# Tuning a minibinder against a DUF2218 domain

A tryptophan offers its broad indole ring from a helix of our target, a DUF2218 domain-containing protein from an unclassified Roseateles. The binder is a 77-residue miniprotein. All structures and binding effects here come from computation, with no experimental measurement.

Target sequence: MLKSQASVATPMAEQFLFKLAKHFAKKIPVQQESHQAQLRFEFGDCRMSIAGEGESLALVFDCETPDAATQQRLHWVLDAHLELLTRREPLRPVWRALES

Starting binder: QGITFDSVDDFERYLLRRIREEGKDSADQRRAVRRIAALARRRAADYRAEGKSARETKRLTNIGMRDFLALFDVPDD

A model of the two together, with the target as the first chain:
């Protein structure tokens, strides 16, 4: 399993977490808890969570996928749907691979 | 959804038609579609820079576009 993470700094982190979770829940299993949500895609998993406070508030994506090809698919899906939901404030995650 | 697009331009046109058909056509929605298409074009350019053939680039780019469409719904405000 490969792990990756992106952090998107925004004062709207909680609102975007809610919007993304609601959006994906129409199509995939989503488990939402206090200030976090687990997204269960067919090709991988992503957990969204809130980090920081005030000016350091951020929406964090933690992904786990079987291989590099599915990792690229999951990153693309998240990038594209973030563009869809943050139309006026385009936020671009910067993905980094984690040791697993 | 097994749709295969000949180009990112065709994908973009498809999305624009979808938002119009759902009664959600707006400047903000059209801008979002253009940004999504730009992401697809950037991925295709990256594949070509990695040495992928035109055929393989089209195949890989379509995987991403189909993944997006499988989860696509025009957002509520």
């Amino acid at each position: 399993m490969l792990k990756s993470q992106a952090s998107v700094a925004t004062p709207m982190a909680e609102q975007f977490l809610f919007k993304l979770a609601k959006h994906f829940a129409k199509k995939i299993p989503v488990q939402q808890e206090s200030h976090q949500a687990q997204l269960r895609f067919e090709f991988g998993d992503c957990r969204m969570s809130i980090a920081g406070e005030g000016e350091s508030l951020a929406l964090v994506f933690d992904c786990e996928t079987p291989d590099a090809a599915t990792q690229q698919r999951l990153h693309w899906v998240l990038d594209a749907h973030l563009e869809l939901l943050t139309r006026r404030e385009p936020l671009r995650p910067v993905w980094r691979a984690l040791e697993s | 959804q097994g749709i295969t697009f000949d180009s990112v331009d065709d994908f973009e046109r498809y999305l624009l038609r979808r938002i119009r058909e759902e009664g959600k056509d707006s400047a903000d929605q059209r801008r979002a579609v253009r940004r999504i298409a730009a992401l697809a074009r950037r991925r295709a350019a990256d594949y070509r820079a990695e040495g992928k053939s035109a055929r393989e680039t089209k195949r890989l780019t379509n995987i991403g576009m189909r993944d997006f469409l499988a989860l696509f719904d025009v957002p509520d405000d």

The tryptophan is target W76, and the binder's second helix runs past it toward target R87. The third helix reaches target R73, H81 and F24, and the tail loop meets target K26 and L84. Each variant is built on, and compared with, the best design so far, called the template. Substitutions always refer to the binder.

## R31K and R42I

The predicted effect of R31K with R42I on binding is essentially nil. Both sit in the second helix, where position 31 has no steady target contact either way. Isoleucine at 42 removes a positive charge near target R92, but easing that repulsion brings no evident benefit.

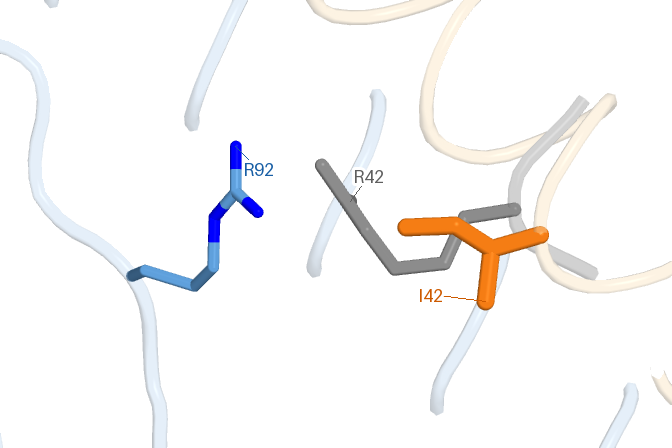
R42I beside target R92, with the old side chain gray, the new one orange and target residues blue. Each close-up shows one of several predicted models, with close polar atoms joined by dashes; the discussion ignores those that don't recur across predictions.

## D67A

D67A yields a much looser predicted binder. In the third helix, D67 forms a salt bridge with target R73 and lies against target F43 and V77. Alanine merely touches that arginine, so the lost charge and reach probably explain the drop.

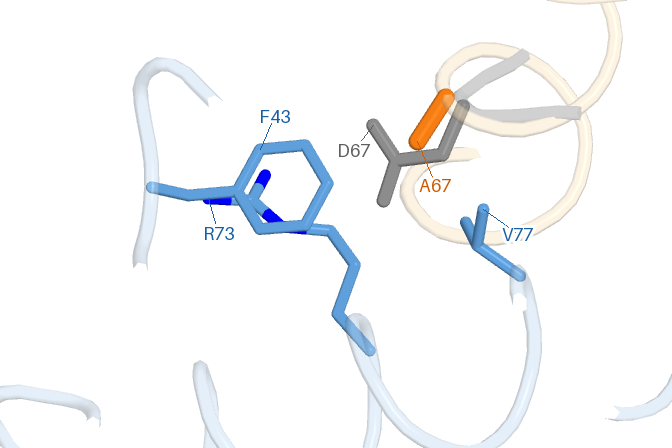
D67A with target F43, R73 and V77.

## R31Y and Y47F

The R31Y and Y47F variant outperforms the template in predicted binding, and both substitutions are carried forward. Neither new second-helix residue contacts the target steadily, and Y47 only grazes target Q72 beforehand. Binder R42 no longer sits near target R92, but the contacts do not really explain the gain.

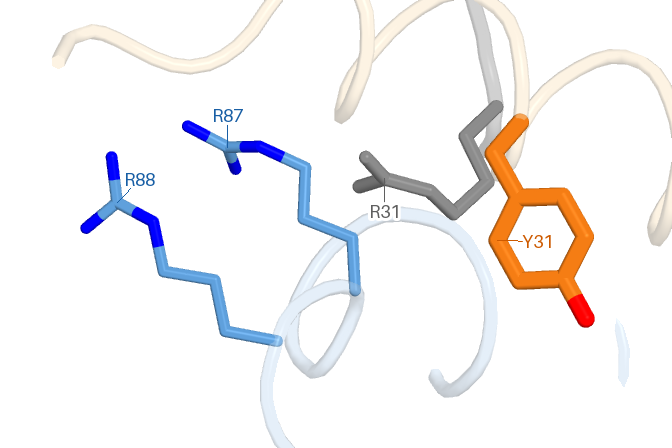
R31Y with target R87 and R88.

## D67E and F68L

After D67E and F68L, predicted affinity is far lower. No reliable bound pose emerges, so the new contacts are unknown. In the template, F68 sits beside D67 and rests on target A80, H81 and L84, a surface that leucine may cover less well.

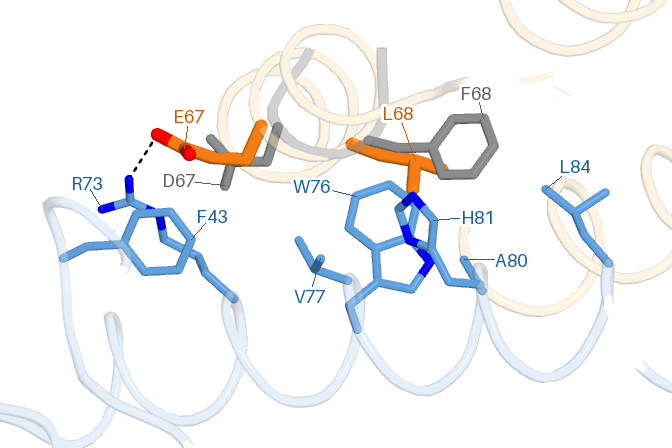
D67E and F68L with target R73, A80, H81 and L84.

## R35Y and F68W

With R35Y and F68W, the binder is predicted to lose much of its affinity. In the second helix, tyrosine trades a salt bridge to target E83 for a hydrogen bond. W68 adds contact with target W76 but loses the backbone hydrogen bond to target H81. Binder I36 and L39 also lose contacts, perhaps because the larger rings shift the helix.

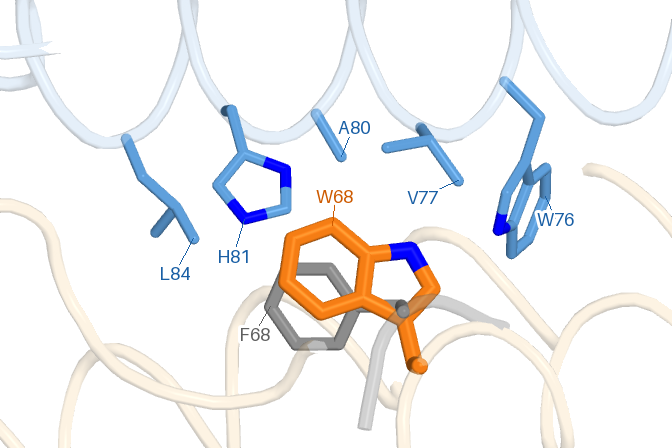
F68W with target W76, A80, H81 and L84.

## G64A

The change is G64A, and the modelled hold is neither tighter nor looser. In the third helix, glycine only brushes target W76, whereas alanine rests against it and makes a backbone hydrogen bond. Binder I63 loses contact with target R73, which may offset that benefit.

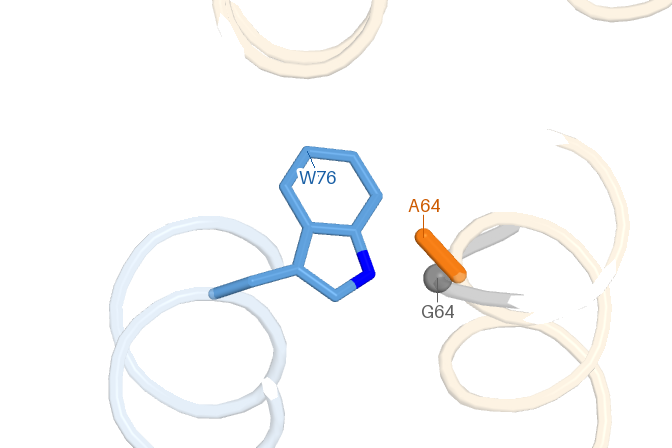
G64A beside target W76.

## R43L and I63R

The computed effect of R43L with I63R is unfavorable. Position 43, in the second helix, switches from target Q72 to target W76, while binder L39 loses touch with that ring. In the third helix, R63 brings a positive charge up to target R73, a plausible source of repulsion.

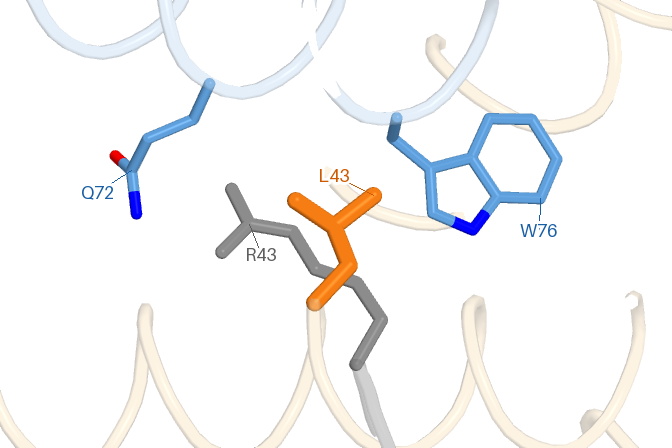
R43L with target Q72 and W76.

## L39P

L39P yields a far weaker binder in the model. Leucine spans target W76, D79 and A80, while proline reaches only the tryptophan. Proline also lacks the amide hydrogen needed within a helix, so distortion of the second helix may compound the lost packing.

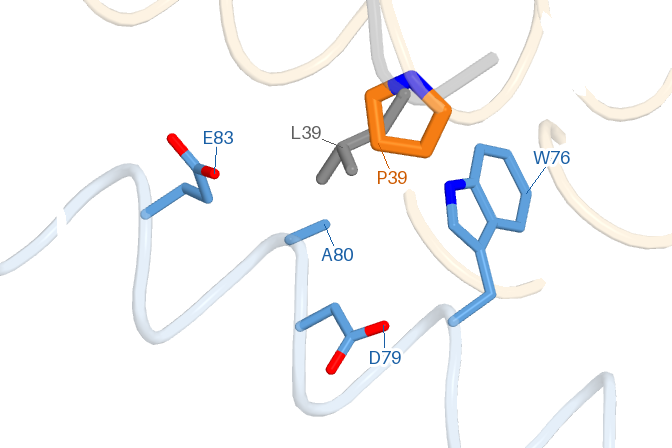
L39P with target W76, D79 and A80.

## F68L and A70N

The F68L and A70N variant falls far short of the template in predicted binding. L68 settles against target W76, V77 and A80, giving up target H81 and L84. Nearby, position 70 only skims target K27 with either residue, making the missing aromatic ring the likelier cause.

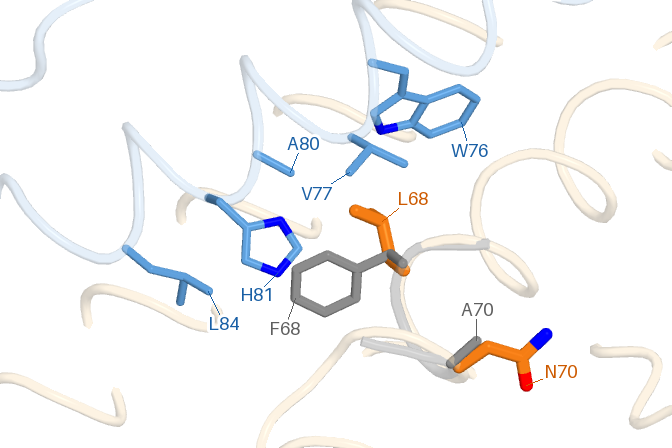
F68L and A70N with target W76, V77, A80, H81 and L84.

## D28P and D67E

After D28P and D67E, predicted affinity is about the same. Early in the second helix, P28 still touches target R87 but gives up the salt bridge to target R88. E67 leaves target V77 yet keeps the bridge to target R73. Either acid seems to serve, which points toward F68L in the earlier D67E and F68L pair.

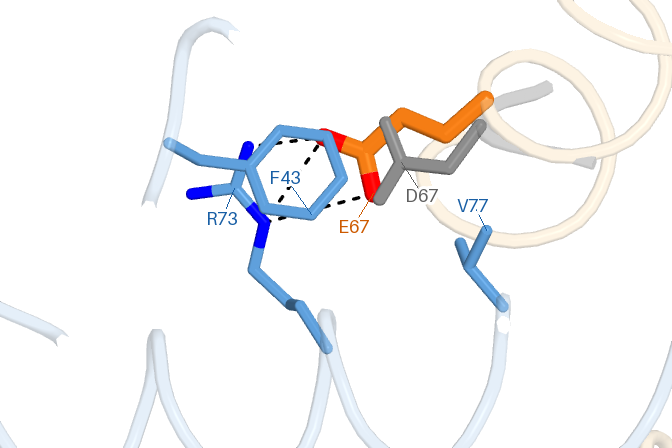
D67E with target F43, R73 and V77.

## L71V and F72R

The L71V and F72R variant loses a great deal of predicted affinity. L71, at the end of the third helix, nestles among target F24, K27, F41 and H81, and the shorter valine misses the histidine. In the loop, R72 gives up phenylalanine's contact with target L84 and sits near positively charged target K27. Either substitution could be responsible.

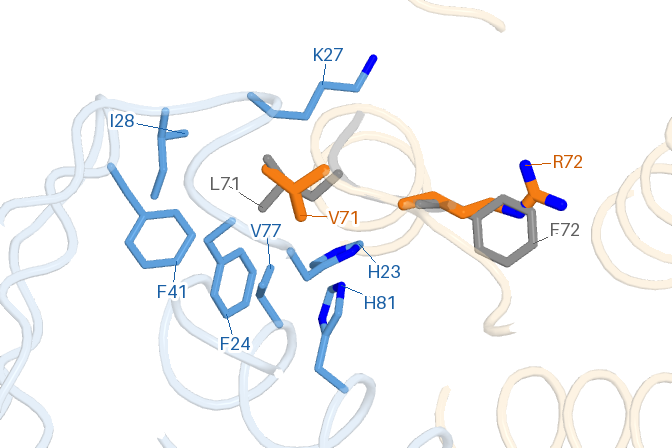
L71V and F72R with target F24, K27, F41 and H81.

## L71M and F72I

Here the changes are L71M and F72I, and the modelled hold is much looser. Methionine keeps leucine's partners and adds target I28, but I72 loses target L84. Binder F68 also loses its backbone hydrogen bond to target H81. Touching more residues at 71 does not ensure a better fit.

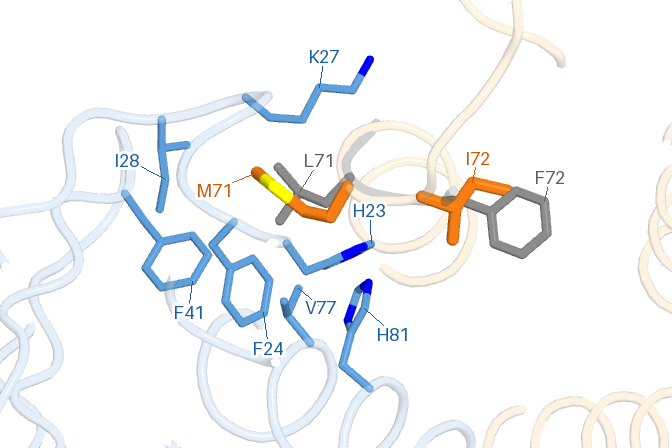
L71M and F72I with target F24, I28, F41 and H81.

## D73E

D73E has a favorable predicted effect and joins the template. In the tail loop, aspartate forms a salt bridge with target K26 alone, whereas glutamate bridges both target K26 and K27. Its extra methylene probably supplies the reach to serve both lysines.

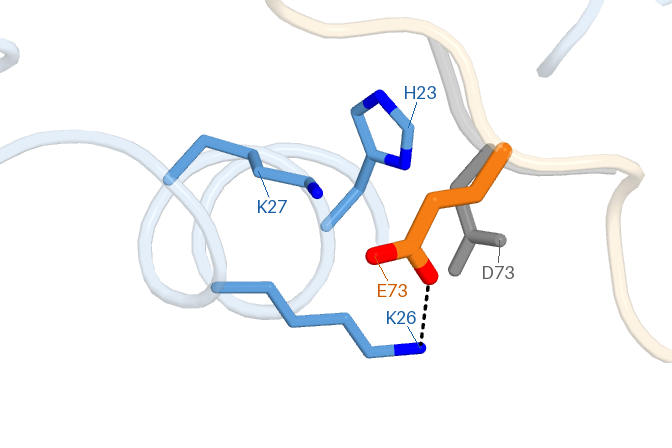
D73E with target K26 and K27.

## F68I and E73L

F68I with E73L yields a far looser predicted binder. Isoleucine keeps target W76 and A80 but loses target H81, including the backbone hydrogen bond. Uncharged L73 drops both lysine salt bridges and finds no steady partner. Both losses may contribute.

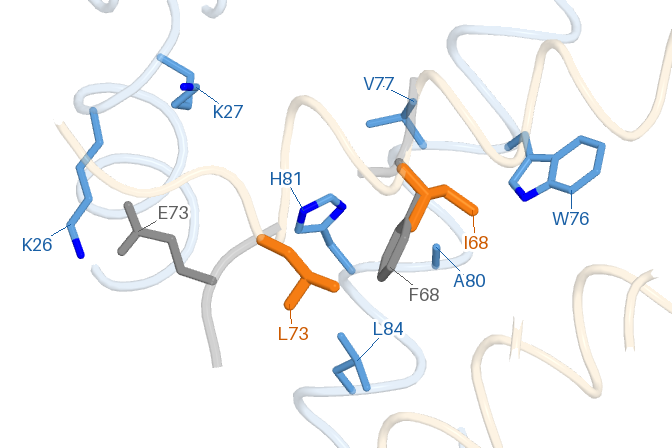
F68I and E73L with target K26, K27, W76, A80 and H81.

## L71M and D77I

The L71M and D77I variant underperforms the template by a wide margin in predicted binding. Methionine again reaches target I28, and binder F68 again loses its hydrogen bond to target H81, hinting that the longer side chain disturbs its neighbors. At the binder's tip, I77 forfeits a salt bridge to target R87.

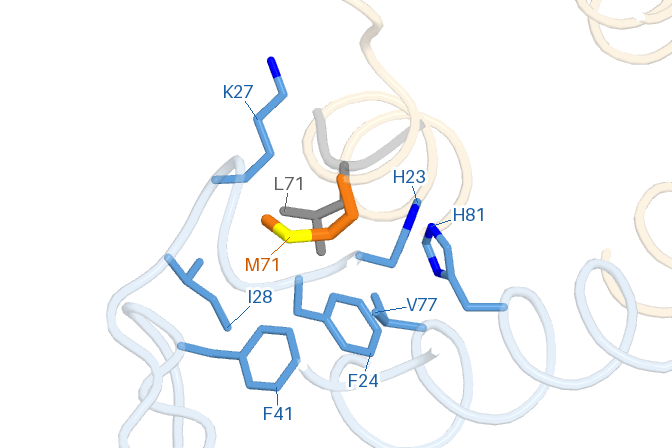
L71M with target F24, I28, F41 and H81.

## F68Y and E73D

After F68Y and E73D, computed affinity is much lower. Tyrosine keeps the ring's packing and adds target L84, but loses the backbone hydrogen bond to target H81, perhaps because its hydroxyl is hard to accommodate. D73 bridges only target K27, and reversing the earlier D73E gain probably accounts for part of the drop.

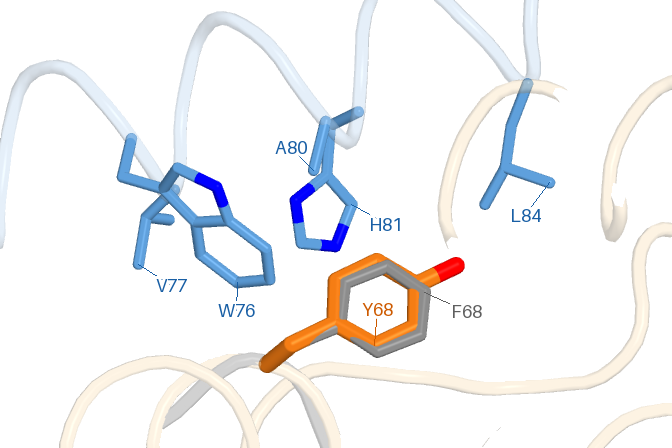
F68Y with target W76, A80, H81 and L84.

## Y31D and A32N

The Y31D and A32N variant loses predicted affinity. In the second helix, D31 gives up tyrosine's faint contact with target R92. N32 presses a polar amide against hydrophobic target L84, which alanine only grazes. That mismatch may matter, though neither substitution is tested alone.

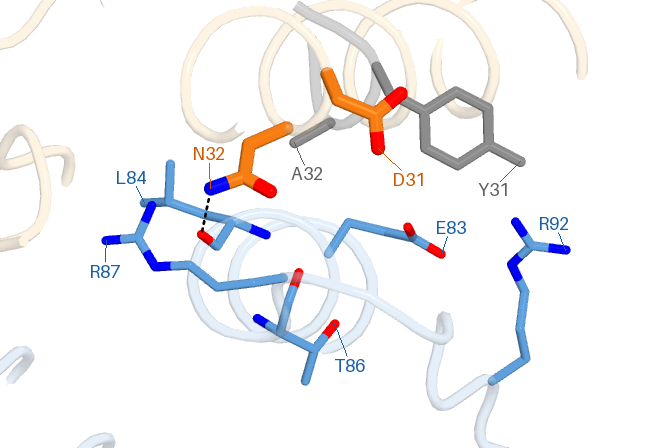
Y31D and A32N with target L84, R87 and R92.

## G64A and L71T

With G64A and L71T, the modelled hold is tighter, and both enter the template. A64 rests on target W76. T71 gives up target F41, but keeps target F24 and K27 and the backbone hydrogen bond to target H23, and adds a hydrogen bond to target H81. Since G64A alone is neutral on an earlier template, threonine's hydroxyl is the likelier contributor.

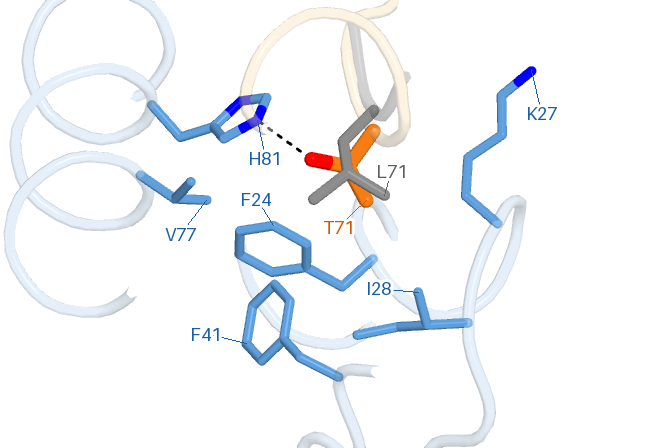
L71T with target F24, K27, F41 and H81.

## R35Q and D77P

The predicted effect of R35Q with D77P is negligible, so the template stands. Q35 still touches target E83, losing both the salt bridge to it and the repulsion from target R92, which may cancel out. P77 drops a bridge to target R88. The tip's charge looks dispensable, casting further suspicion on methionine in the L71M and D77I pair.

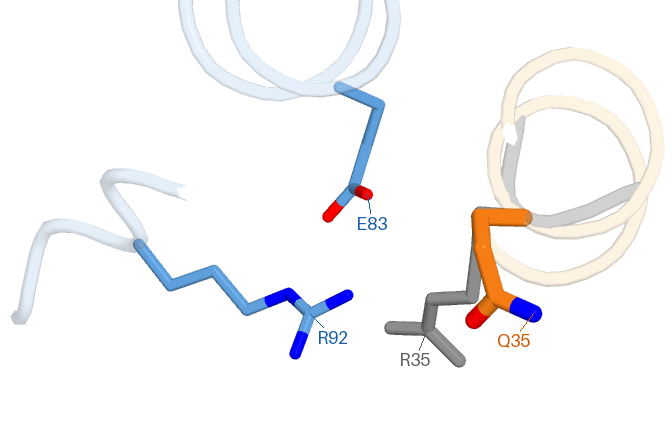
R35Q with target E83 and R92.

## The best design

The best design carries R31Y, Y47F, G64A, L71T and D73E. It is predicted to bind far better than the starting binder, and its interface is modelled with confidence.

Final binder: QGITFDSVDDFERYLLRRIREEGKDSADQRYAVRRIAALARRRAADFRAEGKSARETKRLTNIAMRDFLATFEVPDD

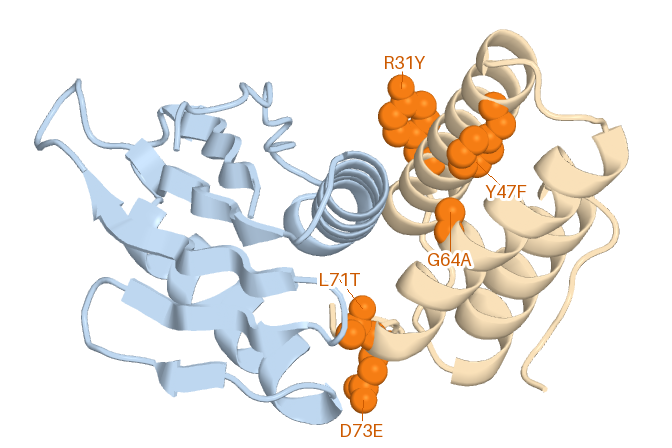
The final complex, with the target pale blue, the binder pale orange and side chains that differ from the start as orange spheres.

## What this target wants from a binder

The predictions favor a hydrophobic core over target W76, A80, H81 and L84, supplied by binder L39, F68 and F72, with room for alanine at 64. Every variant replacing F68 or F72 does far worse, although each also carries a second substitution. At binder position 71, a small hydrogen-bonding threonine appears to suit target H81.

Around this core, the models favor acids facing the target's basic residues: aspartate or glutamate at binder 67 for target R73, and glutamate at binder 73 for target K26 and K27. Salt bridges from binder positions 28, 35 and 77 seem less important.

The predictions argue against proline at binder 39 and against removing the acid at 67. More tentatively, they disfavor methionine at 71, asparagine at 32, and a positive charge at 63 facing target R73.